The target is a PRC-barrel domain-containing protein from Bradyrhizobium.

Target sequence: MASLRRAHQPEAALQLVKHRATVILREHVQVEAELVGRAAVLTDGTAGTVESVALDESHGLRISIKGHIGKWPISTIRMLQP

Starting antibody Fv, numbered sequentially along each chain: VH: QVQLQESGAEVMKPGASVKISCKATGYISRYLNIEWVKQRPGHGLEWIGEIILQLGYTYYNEKFKGKATFTADTSSNTAYMQLSSLTSEDSAVYYCARRIDGVSYWGQGTTLTVSS VL: DIELTQSPATLSVTPGDSVSLSCRASQSVENFLHWYQQKSHESPRLLIKYASTLLSGIPSRFSGSGSGTDFTLSINSVETEDFGMYFCQQLYDAPLTFGGGTKLEIK

The predicted pose of the binder on its target:
């Protein structure tokens, strides 16, 4: 109970956390800008337009393909058109 | 009906080159990817690489760089694999395969025999 | 490269026995793991996609389980047509490597 409110998180540490959260948001937005709307071919043969990018709690960034059910790791992208 | 038809068996001498074909018929998606797989007795299945015909994109397993070269004729939906500088270690059955929504479809295999 | 280690290399069984084949990955492949059967002089045949999804037309005695690094193909009550080679393949990242195979043979 007290560990969430410990006095070992000074004002400077809070600012670092806020900064890191901003960086994470920027990187996610950048990945979205680089992938969403582009055609991709995946390792399983699934092909189509990248529809979304989301952070999966267990596996990192995942993509969805328009018209296909599923979420794929970035590692499964074999080709990405401009 | 999805089908992959490979070229016939080949008997070659060491040092030669050979070109194996794989023609896709039936459903052809916007992108036709063809993968190549080597099988030697006692060595199982080895993934060589892939080509996406419409884009000319190729990916080679590092183990086969310099050995295998992929080309294609997109108008006939035919992929080719050339194997160069043949040795007895290249004697194997070579499969082509494609995937559609996770389902794989395989050619019948091309047997290559390299003997002196 | 992601290595797949299949064990055992050979399983000798009598028709009617139930068996389990193991495939272990050198790093997580999530559920991007497919299972193939290959009989003598034939092309590989896809049995299971994505670790556990049985393909249409494959007998229900086949099942797949596992995720991450440890995967199992199970055959409940082996039939005579089931003898042959079994391979796993990962589709998580290229090169799309195969396991070394398990030979299922009659005792």
């Amino acid at each position: 109970m007290a560990s969430l409110r410990r006095a070992h998180q000074p004002e400077a540490a809070l600012q670092l956390v806020k900064h890191r959260a901003t960086v994470i948001l920027r990187e996610h937005v950048q990945v979205e800008a680089e992938l969403v709307g582009r055609a991709a071919v995946l390792t399983d043969g699934t092909a189509g337009t990248v529809e979304s990018v989301a952070l999966d709690e267990s596996h990192g960034l995942r993509i969805s393909i328009k018209g296909h059910i599923g979420k794929w790791p970035i590692s499964t992208i074999r080709m990405l058109q401009p | 009906q999805v089908q992959l038809q490979e070229s016939g068996a080949e008997v070659m001498k060491p040092g030669a080159s050979v070109k194996i074909s794989c023609k896709a018929t039936g459903y052809i998606s916007r992108y036709l990817n063809i993968e190549w797989v080597k099988q030697r007795p006692g060595h199982g299945l080895e993934w060589i690489g892939e080509i996406i015909l419409q884009l000319g994109y190729t990916y080679y397993n590092e183990k086969f760089k310099g050995k295998a070269t992929f080309t294609a004729d997109t108008s006939s939906n035919t992929a080719y694999m050339q194997l160069s500088s043949l040795t007895s270690e290249d004697s194997a059955v070579y499969y082509c395969a494609r995937r559609i929504d996770g389902v794989s479809y395989w050619g019948q295999g091309t047997t290559l025999t390299v003997s002196s | 490269d992601i290595e797949l280690t299949q064990s055992p290399a050979t399983l000798s069984v009598t028709p009617g026995d139930s068996v389990s084949l193991s495939c272990r990955a050198s790093q997580s492949v999530e559920n991007f793991l497919h299972w193939y059967q290959q009989k003598s002089h034939e092309s590989p045949r896809l049995l299971i996609k994505y670790a556990s999804t049985l393909l249409s037309g494959i007998p229900s005695r086949f099942s797949g389980s596992g995720s991450g690094t440890d995967f199992t193909l199970s055959i409940n009550s082996v039939e005579t047509e089931d003898f042959g080679m079994y391979f796993c393949q990962q589709l998580y990242d290229a090169p799309l490597t195969f396991g070394g195979g398990t030979k299922l043979e009659i005792k």

All structures and binding changes described here are computed predictions, and none has been confirmed by measurement.

## Variant 1

VH p.Leu55Val shortens a leucine resting on target Met79 and Gln81, and VL p.Phe32Met replaces a ring lying against target Trp72, Pro73 and Thr76. With both, the modelled complex seems more tightly bound, and this becomes the best design so far. Val55 only grazes Gln81, Met32 keeps Pro73 and Thr76, and VL Glu30 now reaches Pro73. These contacts do not readily explain the gain.

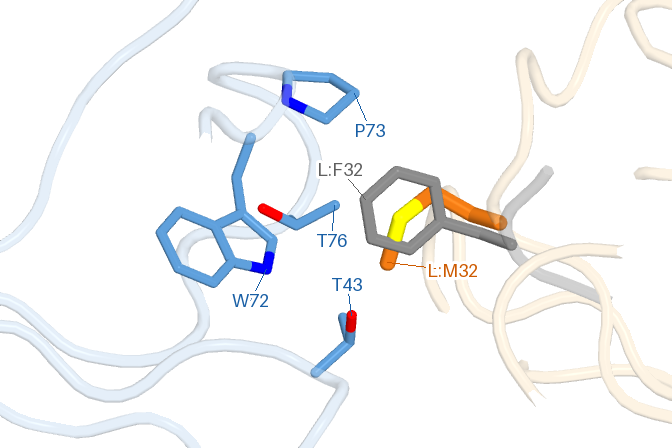
VL p.Phe32Met, with the old side chain gray, the new one orange, and target Trp72, Pro73 and Thr76 blue. In every panel, a dashed line is a polar contact in that particular model; the text goes by what most predictions agree on, which may be fewer bonds.

## Variant 2

VH p.Tyr59Arg changes a tyrosine that brushes target Arg78. VL p.Tyr92His changes one that covers target Pro73 and Ser75 and hydrogen-bonds to Ser75 through its backbone. The predicted result is a large affinity loss, and both are dropped. The complex cannot be modelled reliably, so repulsion between Arg59 and Arg78 is only a possibility.

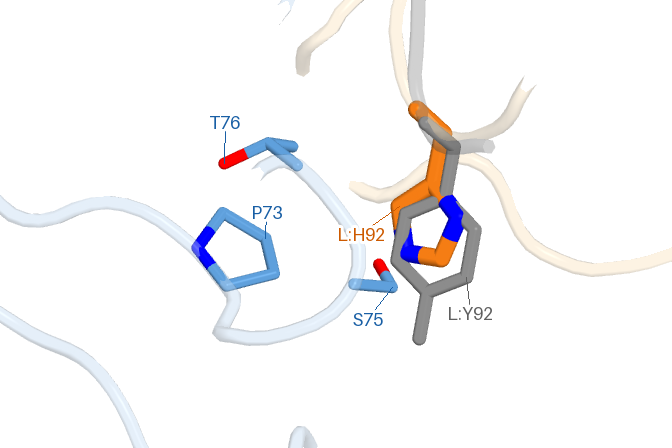
VL p.Tyr92His beside target Pro73, Ser75 and Thr76.

## Variant 3

This variant combines VH p.Ile100Leu, VL p.Leu91Tyr and VL p.Ala94Ser. Ile100 grazes target Asp44, Leu91 sits against target Thr43 and Asp44, and Ala94 just reaches target Arg78. Predicted affinity declines sharply, and none is kept. Leu100 stays peripheral, Tyr91 retains the leucine's contacts and Ser94 hydrogen-bonds to Arg78, but VL Met32 loses target Pro73 and Thr76. Added bulk may disturb the neighboring packing.

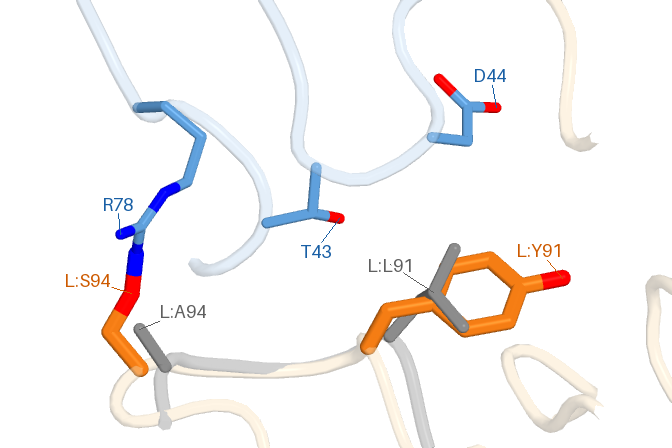
VL p.Leu91Tyr and p.Ala94Ser with target Thr43, Asp44 and Arg78.

## Variant 4

VH p.Asn33Leu replaces a residue with no stable target contact, VL p.Tyr92Phe removes the hydroxyl from the ring on target Pro73 and Ser75, and VL p.Ala94Gly removes a methyl near target Arg78. The predicted effect on binding is favorable, and all three are carried forward.

Leu33 meets target Val41, Phe92 keeps the tyrosine's contacts, and the Gly94 backbone hydrogen-bonds to Arg78. VH Val55 and VL Leu96 gain packing on target Met79 and Arg78, respectively. Together these plausibly outweigh the hydrogen bonds lost by VH Tyr57 and Arg99.

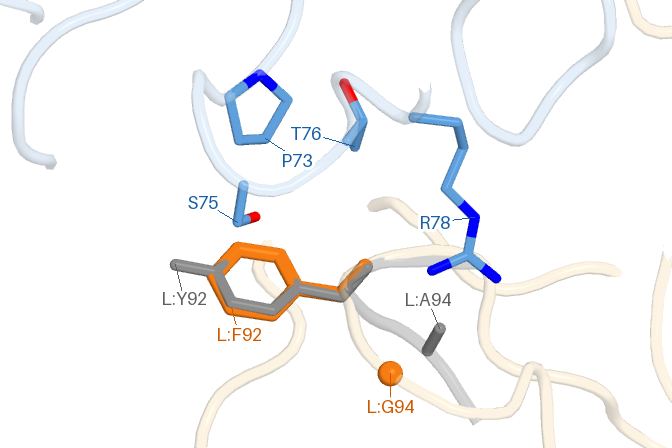
VL p.Tyr92Phe and p.Ala94Gly with target Pro73, Ser75 and Arg78.

## Variant 5

VL p.Tyr50Thr removes a ring that touches and hydrogen-bonds to target Asp44, while VL p.Leu96Gln replaces a leucine against target Thr43 and Arg78. With these introduced, computed affinity falls steeply, and the best design so far stands. Thr50 makes no lasting contact, and Gln96 keeps only Thr43. Lost packing at both sites is a likely cause.

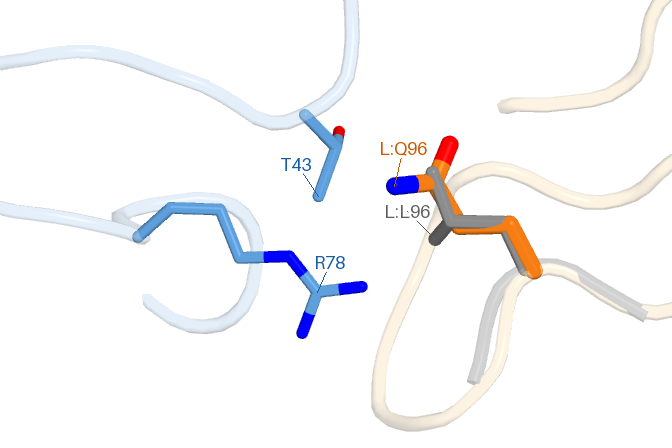
VL p.Leu96Gln beside target Thr43 and Arg78.

## Variant 6

VL p.Glu30Phe replaces a glutamate that touches target His59 and Pro73 and forms a salt bridge with target Arg62. VL p.Met32Ile changes the side chain on target Trp72, Pro73 and Thr76. The modelled complex seems more loosely bound, so neither is kept. Phe30 retains only His59 and Ile32 only Pro73, suggesting a cost from the missing charge pair, the reduced packing or both.

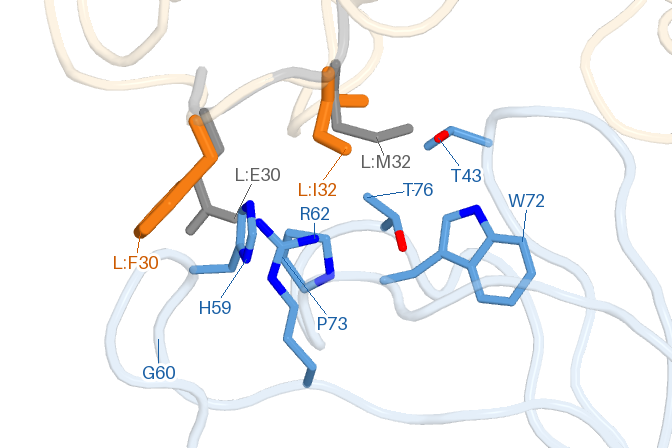
VL p.Glu30Phe and p.Met32Ile with target His59, Arg62, Trp72, Pro73 and Thr76.

## Variant 7

VH p.Tyr59Gln removes a ring lying on target Arg78, and VL p.Glu30Asp shortens the acid paired with target Arg62. The prediction is an affinity loss, and the pair is set aside. Asp30 preserves the glutamate's contacts. Arg78 gains a hydrogen bond from Gln59 and a salt bridge with VL Asp93, but loses VL Gly94 and Leu96. New polar partners may be a poor exchange for packing around this arginine.

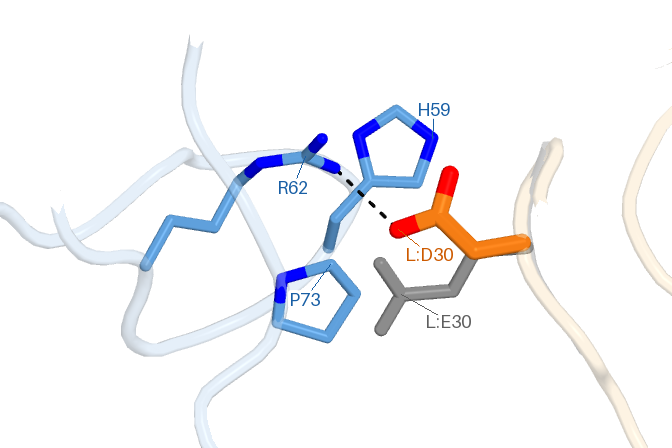
VL p.Glu30Asp beside target His59, Arg62 and Pro73.

## Variant 8

VL p.Phe92Ala removes the ring on target Pro73 and Ser75, and VL p.Leu96Val trims the leucine on target Thr43 and Arg78. Predicted affinity declines, and both are discarded. Ala92 keeps only the backbone hydrogen bond to Ser75, Val96 scarcely reaches Arg78, and VL Leu91 loses target Asp44. The smaller side chains probably leave the interface underfilled.

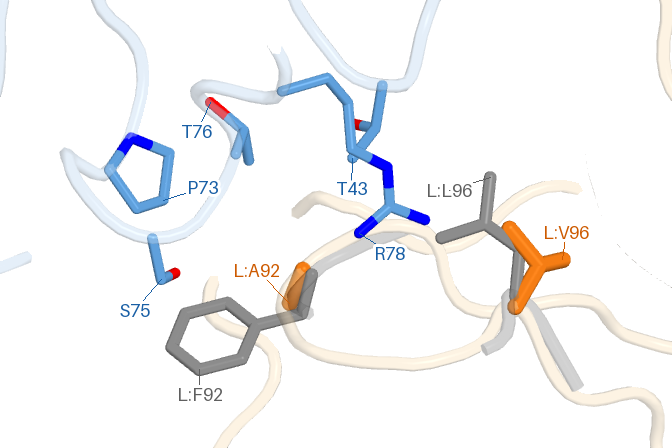
VL p.Phe92Ala and p.Leu96Val with target Thr43, Pro73, Ser75 and Arg78.

## Variant 9

The substitutions are VH p.Tyr31Phe, VH p.Tyr57Lys and VL p.Tyr50Trp. Tyr31 lies on target Val41 and Met79 and hydrogen-bonds to target Gln81, Tyr57 touches target Arg78, and Tyr50 bonds to target Asp44. The set has essentially no predicted effect on binding and is not adopted. Phe31 contacts the same residues without the hydrogen bond, Lys57 lies along Arg78 and Met79, and Trp50 bonds to Asp44 while touching target Trp72. Gains and losses may cancel.

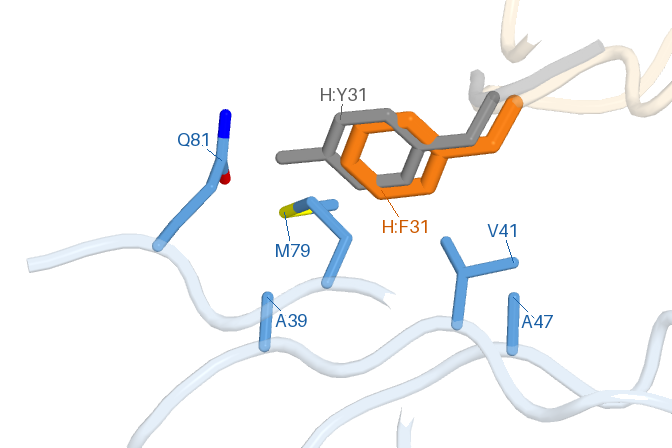
VH p.Tyr31Phe beside target Val41, Met79 and Gln81.

## Variant 10

VH p.Asp101Gly accompanies VL p.Leu91Thr and VL p.Gly94Ala. Asp101 brushes target His68, Leu91 rests on target Thr43 and Asp44, and the Gly94 backbone bonds to target Arg78. With these introduced, predicted affinity falls greatly, and none is retained. No dependable binding geometry emerges, so contacts cannot explain the drop. Earlier designs accommodate Ala94, which casts more suspicion on the other two.

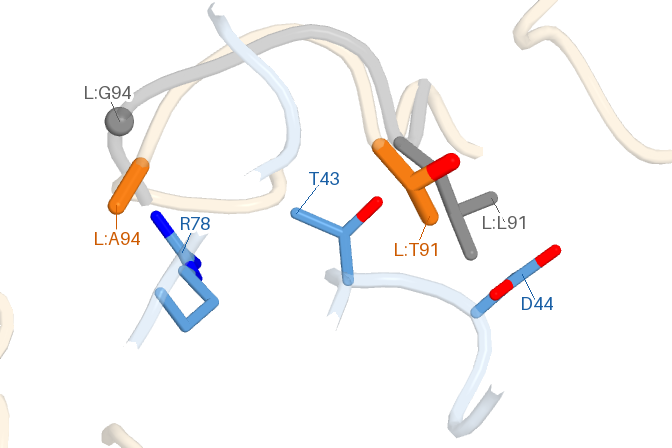
VL p.Leu91Thr and p.Gly94Ala laid onto the earlier design's pose, with target Thr43, Asp44 and Arg78.

## Variant 11

VH p.Leu33Ile reshapes the side chain on target Val41, and VH p.Glu50Asp shortens a glutamate that lies against target Arg78 and forms a salt bridge with it. The modelled complex seems less tightly bound, leaving the best design so far unchanged. Ile33 still meets Val41, and Asp50 keeps the bridge without the packing. Arg78 trades VH Tyr59 and VL Gly94 for new contacts with VH Ile52 and Tyr57, perhaps a poorer arrangement.

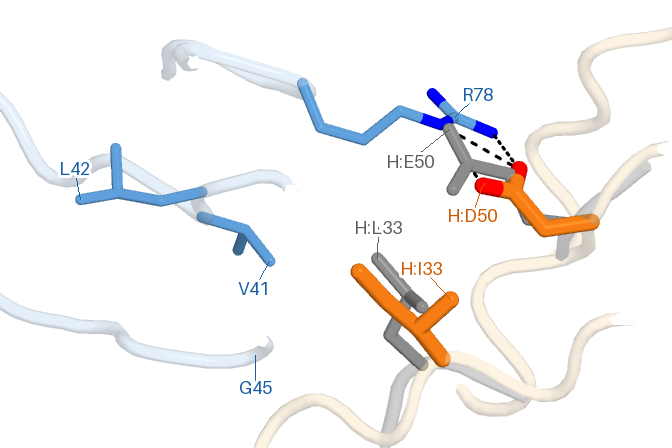
VH p.Leu33Ile and p.Glu50Asp with target Val41 and Arg78.

## Variant 12

This variant carries VH p.Leu33Asn, VH p.Ile52Asp and VL p.Phe92Tyr. Leu33 touches target Val41, Ile52 covers target Val41 and Met79, and Phe92 lies on target Pro73 and Ser75. A large affinity loss is predicted, and all are dropped. The new contacts cannot be modelled with confidence. Two substitutions restore starting residues, so a charge facing the hydrophobic patch at Asp52 is the main suspect, though it is not tested alone.

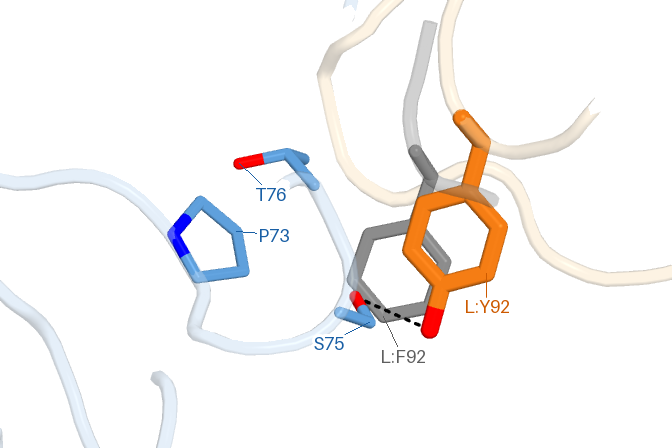
VL p.Phe92Tyr beside target Pro73, Ser75 and Thr76.

## Variant 13

VL p.Asn31Asp puts a charge on a residue hydrogen-bonded to target Arg62, and VL p.Tyr50Lys replaces the ring bonded to target Asp44. The computed effect on binding is favorable, making this the best design so far. Asp31 forms a salt bridge with Arg62, Lys50 hydrogen-bonds to the backbone of target Lys71, and VH Asp101 settles against target His68. Lys50 also brings a like charge near Arg62, which the added acid may offset.

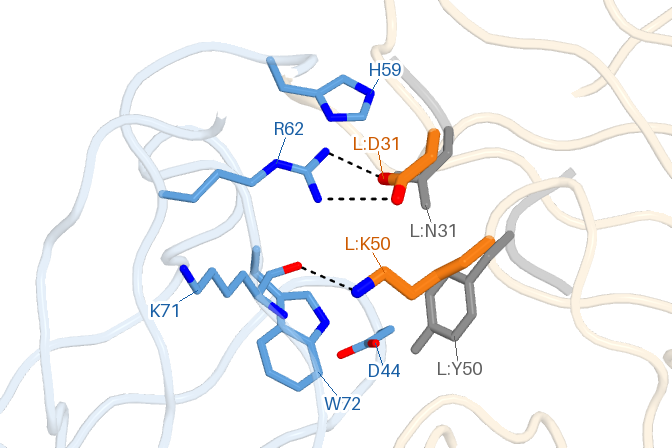
VL p.Asn31Asp and p.Tyr50Lys with target Asp44, Arg62 and Lys71.

## Variant 14

VH p.Glu50Gln neutralizes the acid paired with target Arg78, and VH p.Val55Asn makes the residue on target Met79 polar. With these introduced, expected affinity falls, and neither is kept. Gln50 still touches Arg78 but offers a hydrogen bond in place of the salt bridge, and Asn55 only skims target Met79 and Gln81. VH Tyr57 and VL Leu96 also lose Arg78. Weaker charge pairing and packing could both contribute.

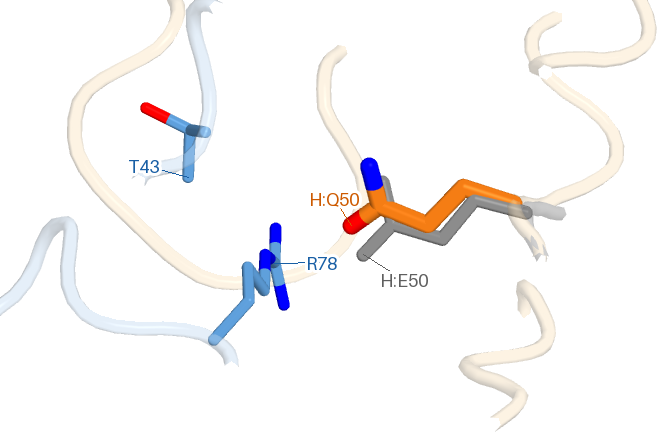
VH p.Glu50Gln beside target Thr43 and Arg78.

## Variant 15

VH p.Tyr57Arg replaces a ring on target Arg78, and VL p.Leu91Phe enlarges the leucine on target Thr43 and Asp44. Predicted affinity declines, and both are discarded. Arg57 hydrogen-bonds to the Arg78 backbone and Phe91 keeps its own backbone bond to Thr43, but neither packs as before, which may account for the decline.

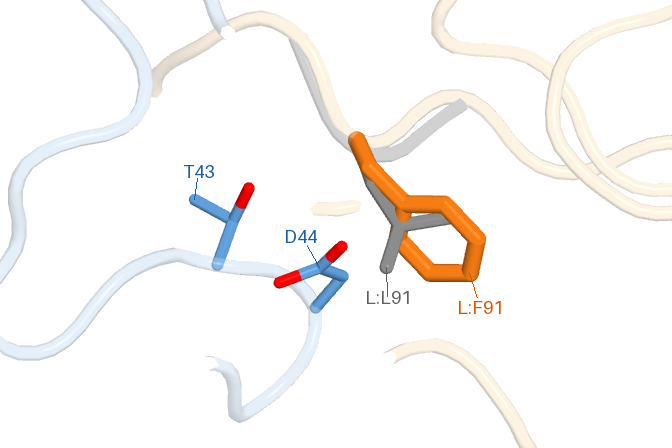
VL p.Leu91Phe beside target Thr43 and Asp44.

## Resulting design

Variant 13 is the best overall, with a confidently modelled interface and much better predicted binding than the start. It carries VH p.Asn33Leu and p.Leu55Val, and VL p.Asn31Asp, p.Phe32Met, p.Tyr50Lys, p.Tyr92Phe and p.Ala94Gly.

Final sequence: VH: QVQLQESGAEVMKPGASVKISCKATGYISRYLLIEWVKQRPGHGLEWIGEIILQVGYTYYNEKFKGKATFTADTSSNTAYMQLSSLTSEDSAVYYCARRIDGVSYWGQGTTLTVSS VL: DIELTQSPATLSVTPGDSVSLSCRASQSVEDMLHWYQQKSHESPRLLIKKASTLLSGIPSRFSGSGSGTDFTLSINSVETEDFGMYFCQQLFDGPLTFGGGTKLEIK

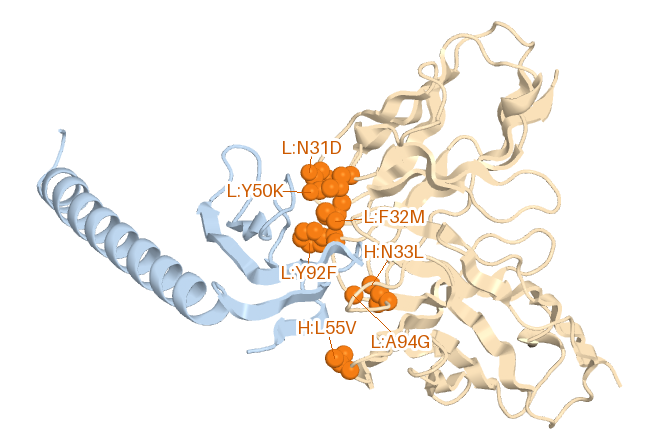
The final complex, with the target pale blue, the binder pale orange and side chains that differ from the start as orange spheres.

## What the predictions favor

Every variant combines substitutions, so preferences at single positions are inferences. The predictions favor acids facing two target arginines: VL Glu30 and Asp31 at Arg62, and VH Glu50 at Arg78. They also favor enclosing Arg78 with VH Tyr57, VH Tyr59 and VL Leu96, while VL Gly94 supplies a backbone hydrogen bond.

Target Val41 and Met79 suit hydrophobic or aromatic side chains at VH 31, 33, 52 and 55. The surface around target Pro73 suits flexible VL Met32 and aromatic VL Phe92. Target Thr43 and Asp44 are held by VL Leu91, VH Arg99 and the VH Gly102 backbone, while VL 50 accommodates long hydrogen-bond donors such as lysine, tyrosine or tryptophan.

The predictions argue against shortening or neutralizing the two glutamates, placing polar groups at VH 52 or 55, and losing the ring at VH 59. They also disfavor shrinking VL 92, making VL 96 smaller or polar, and exchanging VL Leu91 for a ring or threonine. An added hydrogen bond often fails to compensate for lost packing.